# A minibinder against a Burkholderiaceae glutaredoxin

The starting design is a helical protein of 93 residues, modelled against a glutaredoxin from Burkholderiaceae. All structures and binding effects here are predictions, not measurements, and may be mistaken.

Target: MTKTAPLTLYGRAWCHLCDDMRAALEPLLAEFGAQLVVIDVDSDPLLEARYNELVPVLVCDGVQLCHYHLDEARVRGALAARVAGAEPAR

Starting design: SKKKRLRLMLLQKKVLEKALKKVDEKLKAKYIRQFTQYFEHGDMSVKDFNKFLKYVAEKLAKESEKYRKIFEKNLDKLMKNFIKEVEKLAKAQ

A model of the two together, with the target as the first chain:
């Protein structure tokens, strides 16, 4: 049985908004049993080009849910939808 | 405290700019931008500034050890005066 893919937070080490978003995410991750991967946008020129002015950016299954500040409703919606549609419910 | 916050930020920025002198212009612009973006949403204590400088040194080393050595040599020349200026700010009432 494979866990669902983690949420991805595109951020950087020295970023107040990134710290705030991670803190706000923590209870939601615990509630849904979800995992988070944090990617440093400065590690890859393509990520820097795409996200530099937007960090932090939260992505779930390739879809951007929010940036700068956590949108709790959208994150809850995305996590709930993953549970409803996840294998092995089929 | 707003005035002290701005003065500390300007002192920190000046140190960072001078420490990055003779480092590649793209890398210099990158870390100045990261510093200014950080201050759009908060402050950086002197302790955190020292950690930020160490972080920049480590990132520069990944590009070229030459850039880290330049940066650290410049910092050695700057930090005595920086600490003196910070102490002046702490005493201003």
């Amino acid at each position: 049985m494979t866990k669902t893919a983690p949420l991805t937070l595109y951020g950087r080490a020295w970023c107040h908004l990134c710290d705030d978003m991670r803190a706000a995410l923590e209870p939601l991750l615990a509630e849904f049993g979800a995992q988070l991967v944090v990617i440093d946008v400065d590690s890859d020129p393509l990520l820097e080009a795409r996200y530099n002015e937007l960090v932090p950016v939260l992505v779930c299954d390739g879809v951007q849910l929010c940036h700068y500040h956590l949108d709790e409703a959208r994150v809850r919606g995305a996590l709930a939808a993953r549970v409803a549609g996840a294998e092995p419910a089929r | 405290s707003k005035k002290k916050r701005l003065r500390l930020m300007l002192l920190q920025k000046k140190v960072l700019e001078k420490a990055l002198k003779k480092v590649d212009e793209k890398l210099k612009a990158k870390y100045i931008r990261q510093f200014t973006q950080y201050f759009e949403h908060g402050d950086m204590s002197v302790k955190d500034f020292n950690k930020f400088l160490k972080y920049v040194a480590e990132k520069l080393a990944k590009e070229s050890e030459k850039y880290r050595k330049i940066f650290e040599k410049n910092l050695d020349k700057l930090m005595k005066n920086f600490i003196k200026e910070v102490e002046k700010l702490a005493k201003a009432q």

The binder presents its second and third helices and the loop between them. Its Tyr38, Met44, Asp48, Lys51, Phe52 and Tyr55 gather around target Trp14, in an exposed loop. Nearby, binder Lys30, Arg33 and Lys59 pair with the target's acidic Glu48, Glu53 and Asp40, respectively.

Each mutant is compared with the parent, the best design so far. Mutations always refer to the binder.

## The Trp14 loop and the acidic patch

The first mutant changes Gln37 to Ile in helix 2, Asp43 to Gly in the loop, and Lys51 to Arg in helix 3. These residues hydrogen-bond to target Glu53, bond through the backbone to target His16, and lie against target Trp14, respectively. Predicted affinity rises sharply, and the mutant becomes the parent.

The binder shifts, with Ile37 resting on target Glu53 and Tyr68 and Gly43 keeping the backbone bond. Arg51 still covers Trp14 but adds hydrogen bonds to the target backbone at Ala13 and Trp14, and a salt bridge to target Asp19. Arginine's broad guanidinium group suits this combination, although the credit is shared among the mutations.

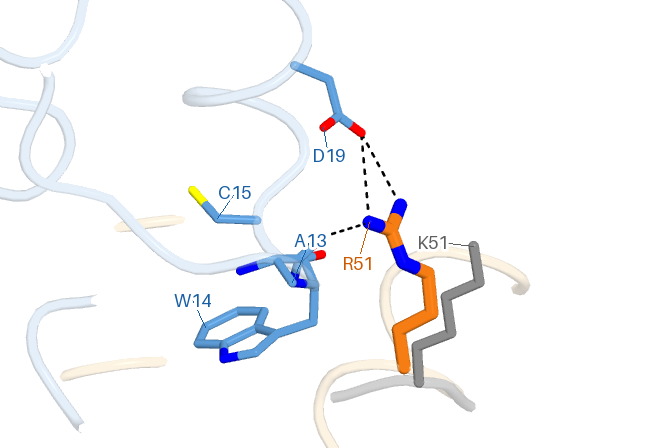
Lys51 to Arg beside target Ala13, Trp14, Cys15 and Asp19, with the old binder overlaid on the new pose and the old side chain gray, the new orange and target residues blue. Only one of the repeated predictions is pictured each time, with dashes for its possible hydrogen bonds; the discussion ignores those that don't recur across predictions.

Next come Arg51 to Tyr, Phe52 to Tyr and Lys59 to Ser, all in helix 3. The first two residues touch target Trp14, while Lys59 now pairs with target Asp42 and Glu48. The combination is computed to be strongly unfavorable, and no reliable pose emerges. Tyrosine cannot reproduce arginine's salt bridge, which may be part of the cause.

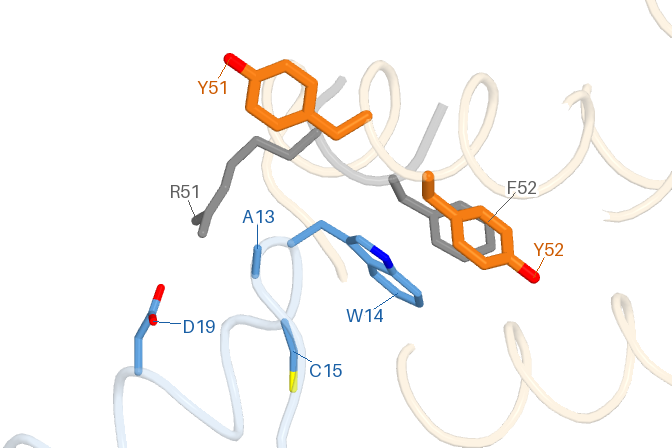
Arg51 to Tyr and Phe52 to Tyr, near target Ala13, Trp14, Cys15 and Asp19.

Lys30 to Ala and Lys59 to Asp replace lysines that both reach target Glu48, the latter also reaching target Asp42. This is a far poorer predicted binder, with no dependable placement. Removing positive charge and adding a carboxylate beside an acidic patch probably turns attraction into repulsion.

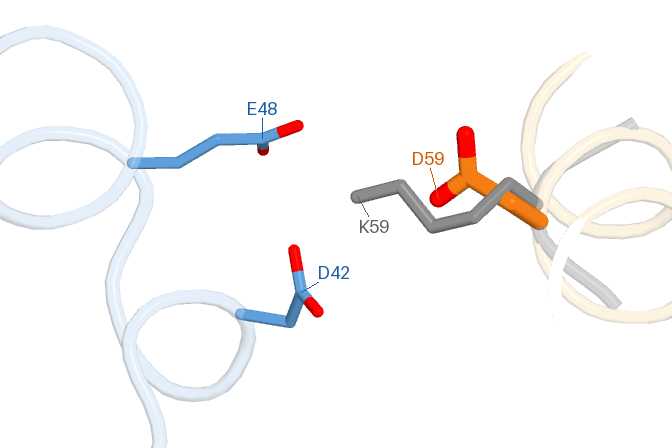
Lys59 to Asp, overlaid on the parent's pose, with target Asp42 and Glu48.

In helix 2, Arg33 to Lys alters a salt bridge to target Glu53, and Ile37 to Asn alters the packing on target Glu53 and Tyr68. The pair is expected to hurt badly, and the complex cannot be modelled with confidence. Lysine preserves the charge, so suspicion falls more on asparagine, a polar substitute for a nonpolar side chain against an aromatic ring.

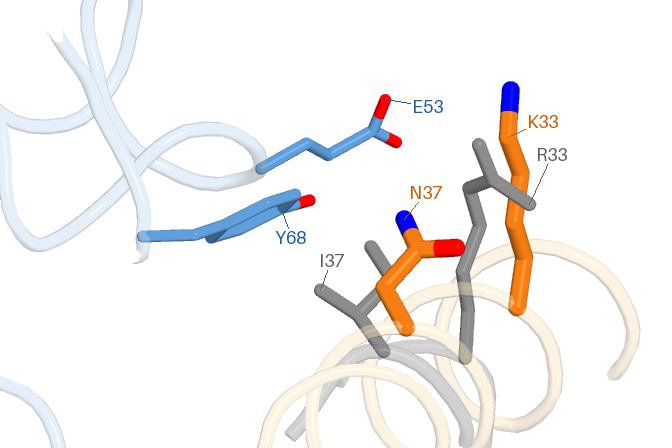
Ile37 to Asn and Arg33 to Lys, with target Glu53 and Tyr68.

Met44 to Ala shortens a loop residue that grazes target His16, while Arg51 to Met replaces the side chain spanning target Ala13, Trp14 and Asp19. Predicted affinity falls steeply. Ala44 makes no lasting contact, Met51 touches only Ala13, and binder Tyr38 and His41 lose some of their partners. Methionine offers length without charge or hydrogen-bond donors, a likely reason for the loss.

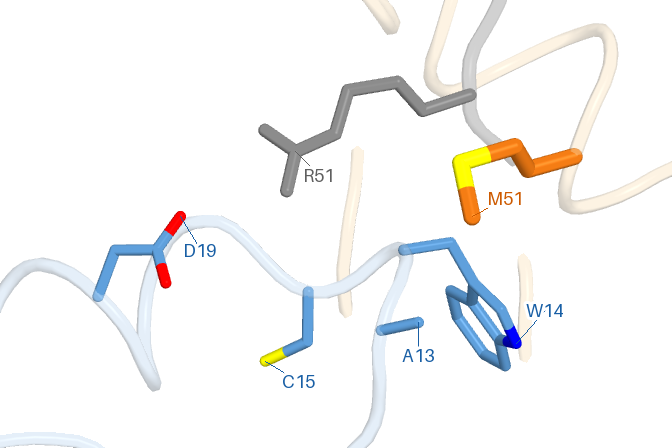
Arg51 to Met, with target Ala13, Trp14, Cys15 and Asp19.

## The end of helix 2 and the face of helix 3

Binder His41 lies against target Leu17 and Tyr68 and makes a backbone hydrogen bond with target His69. His41 to Phe is combined with Arg51 to Leu and Lys59 to Leu, at the residues that pair with target Asp19 and the acidic patch. The predicted effect is strongly negative, leaving the pose uncertain. Nonpolar side chains seem a poor exchange for so much polar bonding.

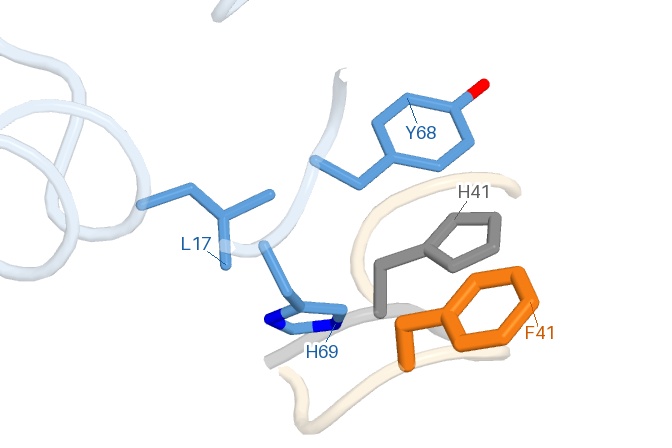
His41 to Phe, overlaid on the parent's pose, with target Leu17, Tyr68 and His69.

Lys59 to Arg changes the partner of target Asp42 and Glu48, and Arg68 to Lys changes a helix 4 residue with no stable target contact. The mutant is a better predicted binder and takes over as parent. Arg59 lies against Asp42 and keeps the salt bridge to Glu48, while Lys68 stays clear of the target. These contacts do not obviously explain the gain.

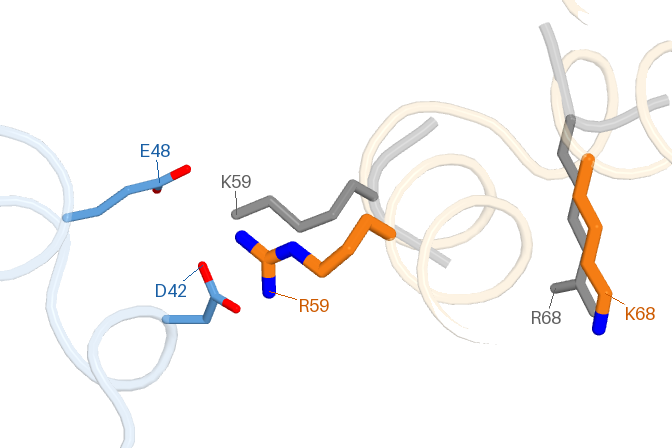
Lys59 to Arg and Arg68 to Lys, shown with target Asp42 and Glu48.

Another mutant carries Lys30 to Glu, Asp48 to Glu and Tyr55 to Val. In the parent, Lys30 pairs with target Glu48 and Asp48 touches target His16. Tyr55 lies against target Arg12, Trp14 and Asp42, hydrogen-bonding to the arginine and the aspartate. Predicted affinity drops heavily, and no convincing pose is found. Glu30 would face a like charge, and valine lacks both the ring and the hydroxyl of tyrosine, so either could be responsible.

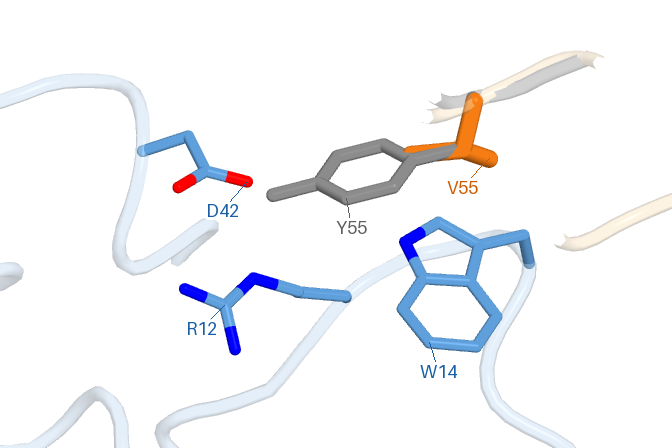
Tyr55 to Val, overlaid on the parent's pose, with target Arg12, Trp14 and Asp42.

## Around Glu53 and His16

Arg33 to Lys returns, now with Gln34 to Arg and Arg59 to Lys. The old residues contact target Glu53, Asn52, and the Asp42 and Glu48 pair, respectively. Predicted affinity is essentially unchanged, so the parent stays. Lys33 only packs on Glu53, and Lys59 pairs with Asp42. Arg34 takes over the salt bridge to Glu53 but sits near the like charge of target Arg12, so gains and losses may cancel.

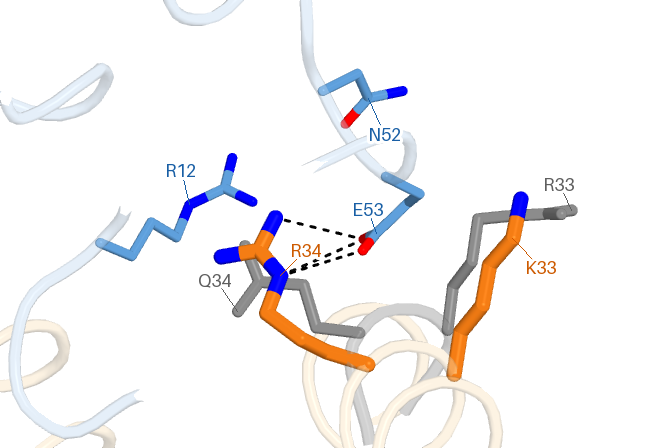
Gln34 to Arg and Arg33 to Lys, with target Arg12, Asn52 and Glu53.

Arg33 to Asn again alters the partner of target Glu53, while Gly43 to Leu adds a side chain where the binder's loop bonds to target His16. The changes are computed to be unfavorable. Asn33 makes a hydrogen bond in place of the salt bridge, plausibly a weaker link. Leu43 only brushes His16, which bonds instead to the binder backbone at Tyr38 and Gly42.

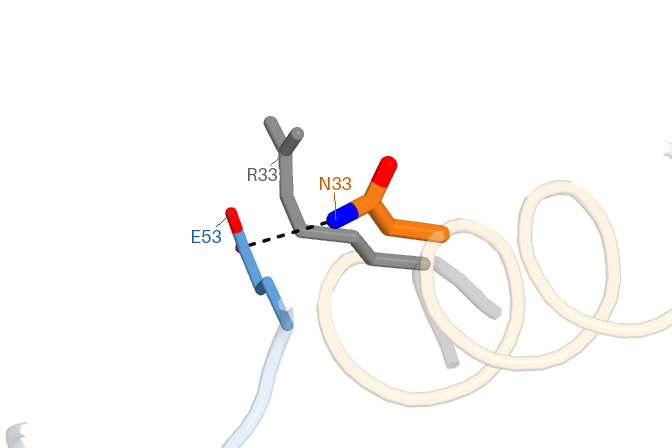
Arg33 to Asn, with target Glu53.

Binder Gly42 lightly touches target His16 and Leu17. Gly42 to Leu comes with Arg51 to Ala, at the contact with the target's Trp14 loop and Asp19, and Arg59 to Lys, at the acidic patch. The result is a much poorer predicted binder without a trustworthy pose. Lys59 has been tolerated before, which points to the loss of Arg51's bonds or to leucine crowding the turn.

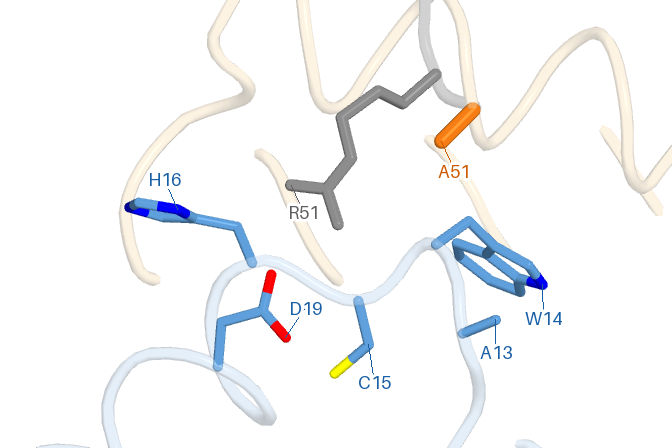
Arg51 to Ala, with target Ala13, Trp14, Cys15, His16 and Asp19.

Binder Tyr38 hydrogen-bonds to target Arg12 and covers target Trp14, Cys15 and Leu17. Tyr38 to Phe is joined by Asp48 to Tyr, beside target His16, and Arg51 to Gln, beside target Trp14 and Asp19. Together they are expected to hurt.

The binder shifts, and Tyr48 spreads over Trp14, Cys15, His16 and Asp19, hydrogen-bonding to the last. However, Phe38 retains only Trp14, Gln51 merely packs on Ala13 and Trp14, and binder Lys30 loses its salt bridge. The added packing apparently fails to repay the lost polar bonds.

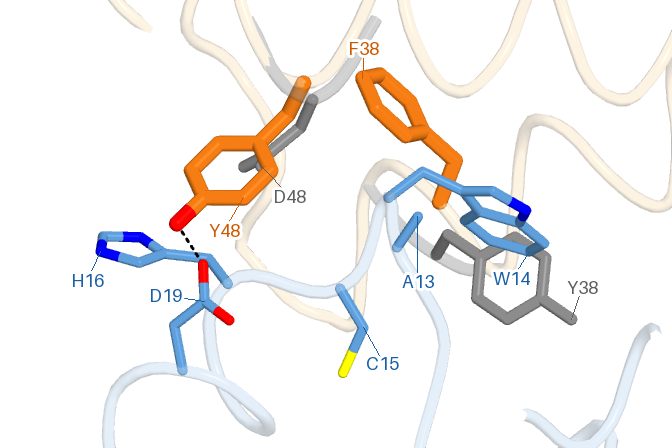
Tyr38 to Phe and Asp48 to Tyr, with the old binder overlaid on the new pose, beside target Ala13, Trp14, Cys15, His16 and Asp19.

## Around Arg12 and Asp42

Lys14 to Glu alters a helix 1 residue with no steady hold on the target. It accompanies Gln34 to Leu, at a hydrogen bond to target Asn52, and Arg59 to Gln, at the contact with target Asp42 and Glu48. The predicted effect is positive, and this mutant becomes the parent.

Glu14 remains out of contact, Leu34 skims target Arg12 and Asn52, and Gln59 skims Asp42. The contacts offer no explanation for the gain, but they show that the lost polar bonds are dispensable in this setting.

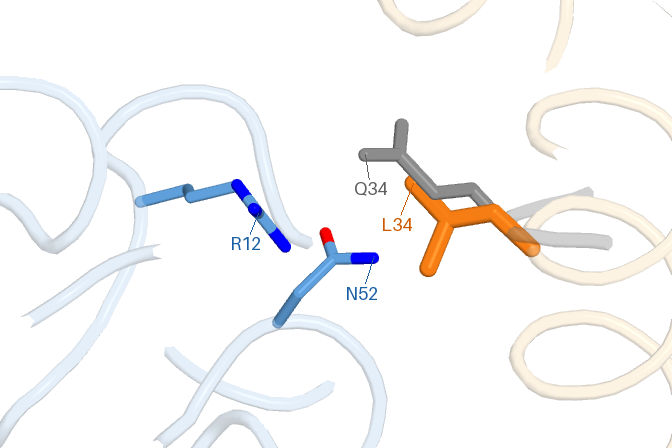
Gln34 to Leu, with target Arg12 and Asn52.

Leu34 to Ile changes that light contact, His41 to Asn replaces the ring against target Leu17 and Tyr68, and Phe52 to Met replaces a ring against target Trp14. Predicted affinity falls markedly, with no well-defined complex. Losing both rings probably weakens the packing, though their separate roles are untested.

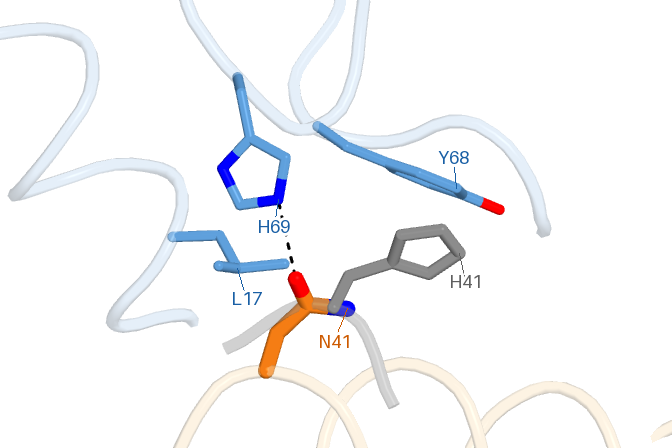
His41 to Asn, with target Leu17, Tyr68 and His69.

Asp24 to Ser and Thr36 to Glu affect residues without lasting target contacts, while Gln59 to Arg changes the one skimming target Asp42. The computed effect is about neutral, and the parent is kept. Ser24 and Glu36 find no partners. Arg59 regains its salt bridge to target Glu48, while binder Arg33 loses its packing on target Glu53. A positive charge at position 59 thus appears optional.

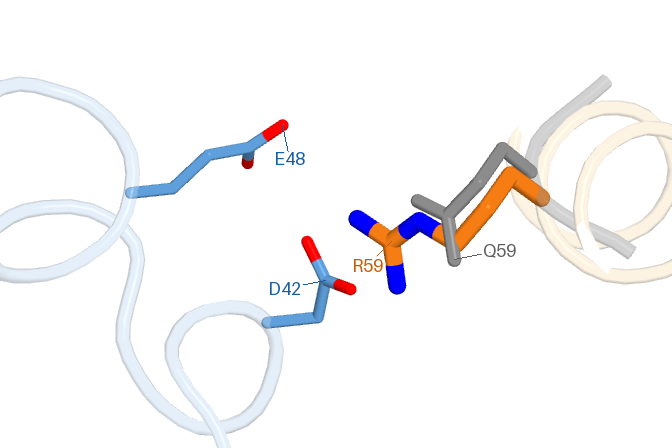
Gln59 to Arg, with target Asp42 and Glu48.

Tyr55 to His replaces the ring nestled among target Arg12, Trp14 and Asp42. It comes with Tyr67 to Asn and Leu75 to Lys, at helix 4 positions off the interface. The set is computed to be highly unfavorable.

His55 hydrogen-bonds to Trp14 and still touches Asp42, but loses Arg12 and the bond to Asp42. Binder Tyr38 also loses its bond to Arg12. Histidine may be too short here, and the new polar residues in helix 4, though still away from the target, could destabilize the binder's fold.

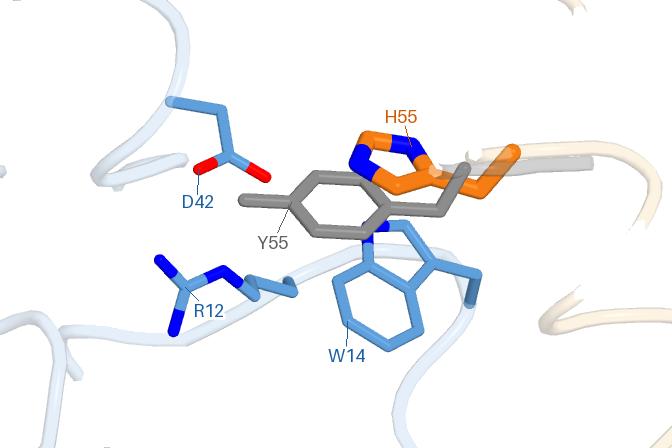
Tyr55 to His, with target Arg12, Trp14 and Asp42.

## What the target asks of a binder

The best design is the mutant that introduced Glu14, Leu34 and Gln59, and it inherits Ile37, Gly43, Arg51 and Lys68. It is a far better predicted binder than the start, with a confidently modelled interface.

Final design: SKKKRLRLMLLQKEVLEKALKKVDEKLKAKYIRLFTIYFEHGGMSVKDFNRFLKYVAEQLAKESEKYKKIFEKNLDKLMKNFIKEVEKLAKAQ

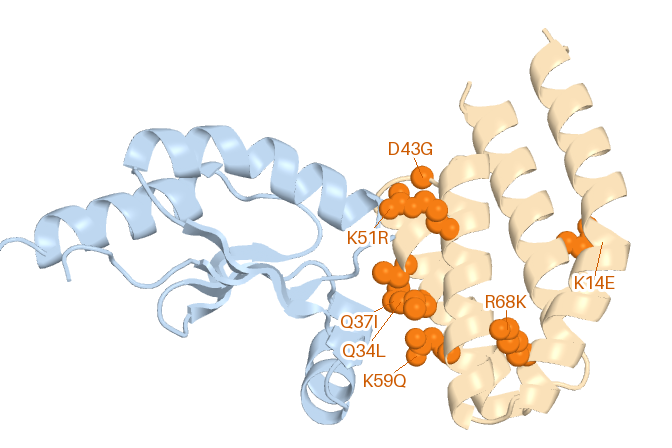
The final complex, with the target pale blue, the binder pale orange and side chains that differ from the start as orange spheres.

The predictions favor enclosing target Trp14 with binder Tyr38, Phe52, Tyr55 and Arg51. The tyrosines combine ring packing with hydrogen bonds to target Arg12, and Tyr55 also bonds to target Asp42. Arg51 ties the target's loop backbone to Asp19, and every mutant replacing it is a poorer predicted binder, though each carries other mutations too.

Around this center, the models favor nonpolar Ile37 and the His41 ring against target Tyr68, and glycines in the binder's turn beside target His16. They also favor positive side chains at binder positions 30 and 33, facing target Glu48 and Glu53. Positions 34 and 59 are more permissive, and neither needs a polar bond to the target. The changes to avoid are placing carboxylates opposite the acidic patch, shrinking the rings around Trp14, and trading Arg51's bonds for packing alone.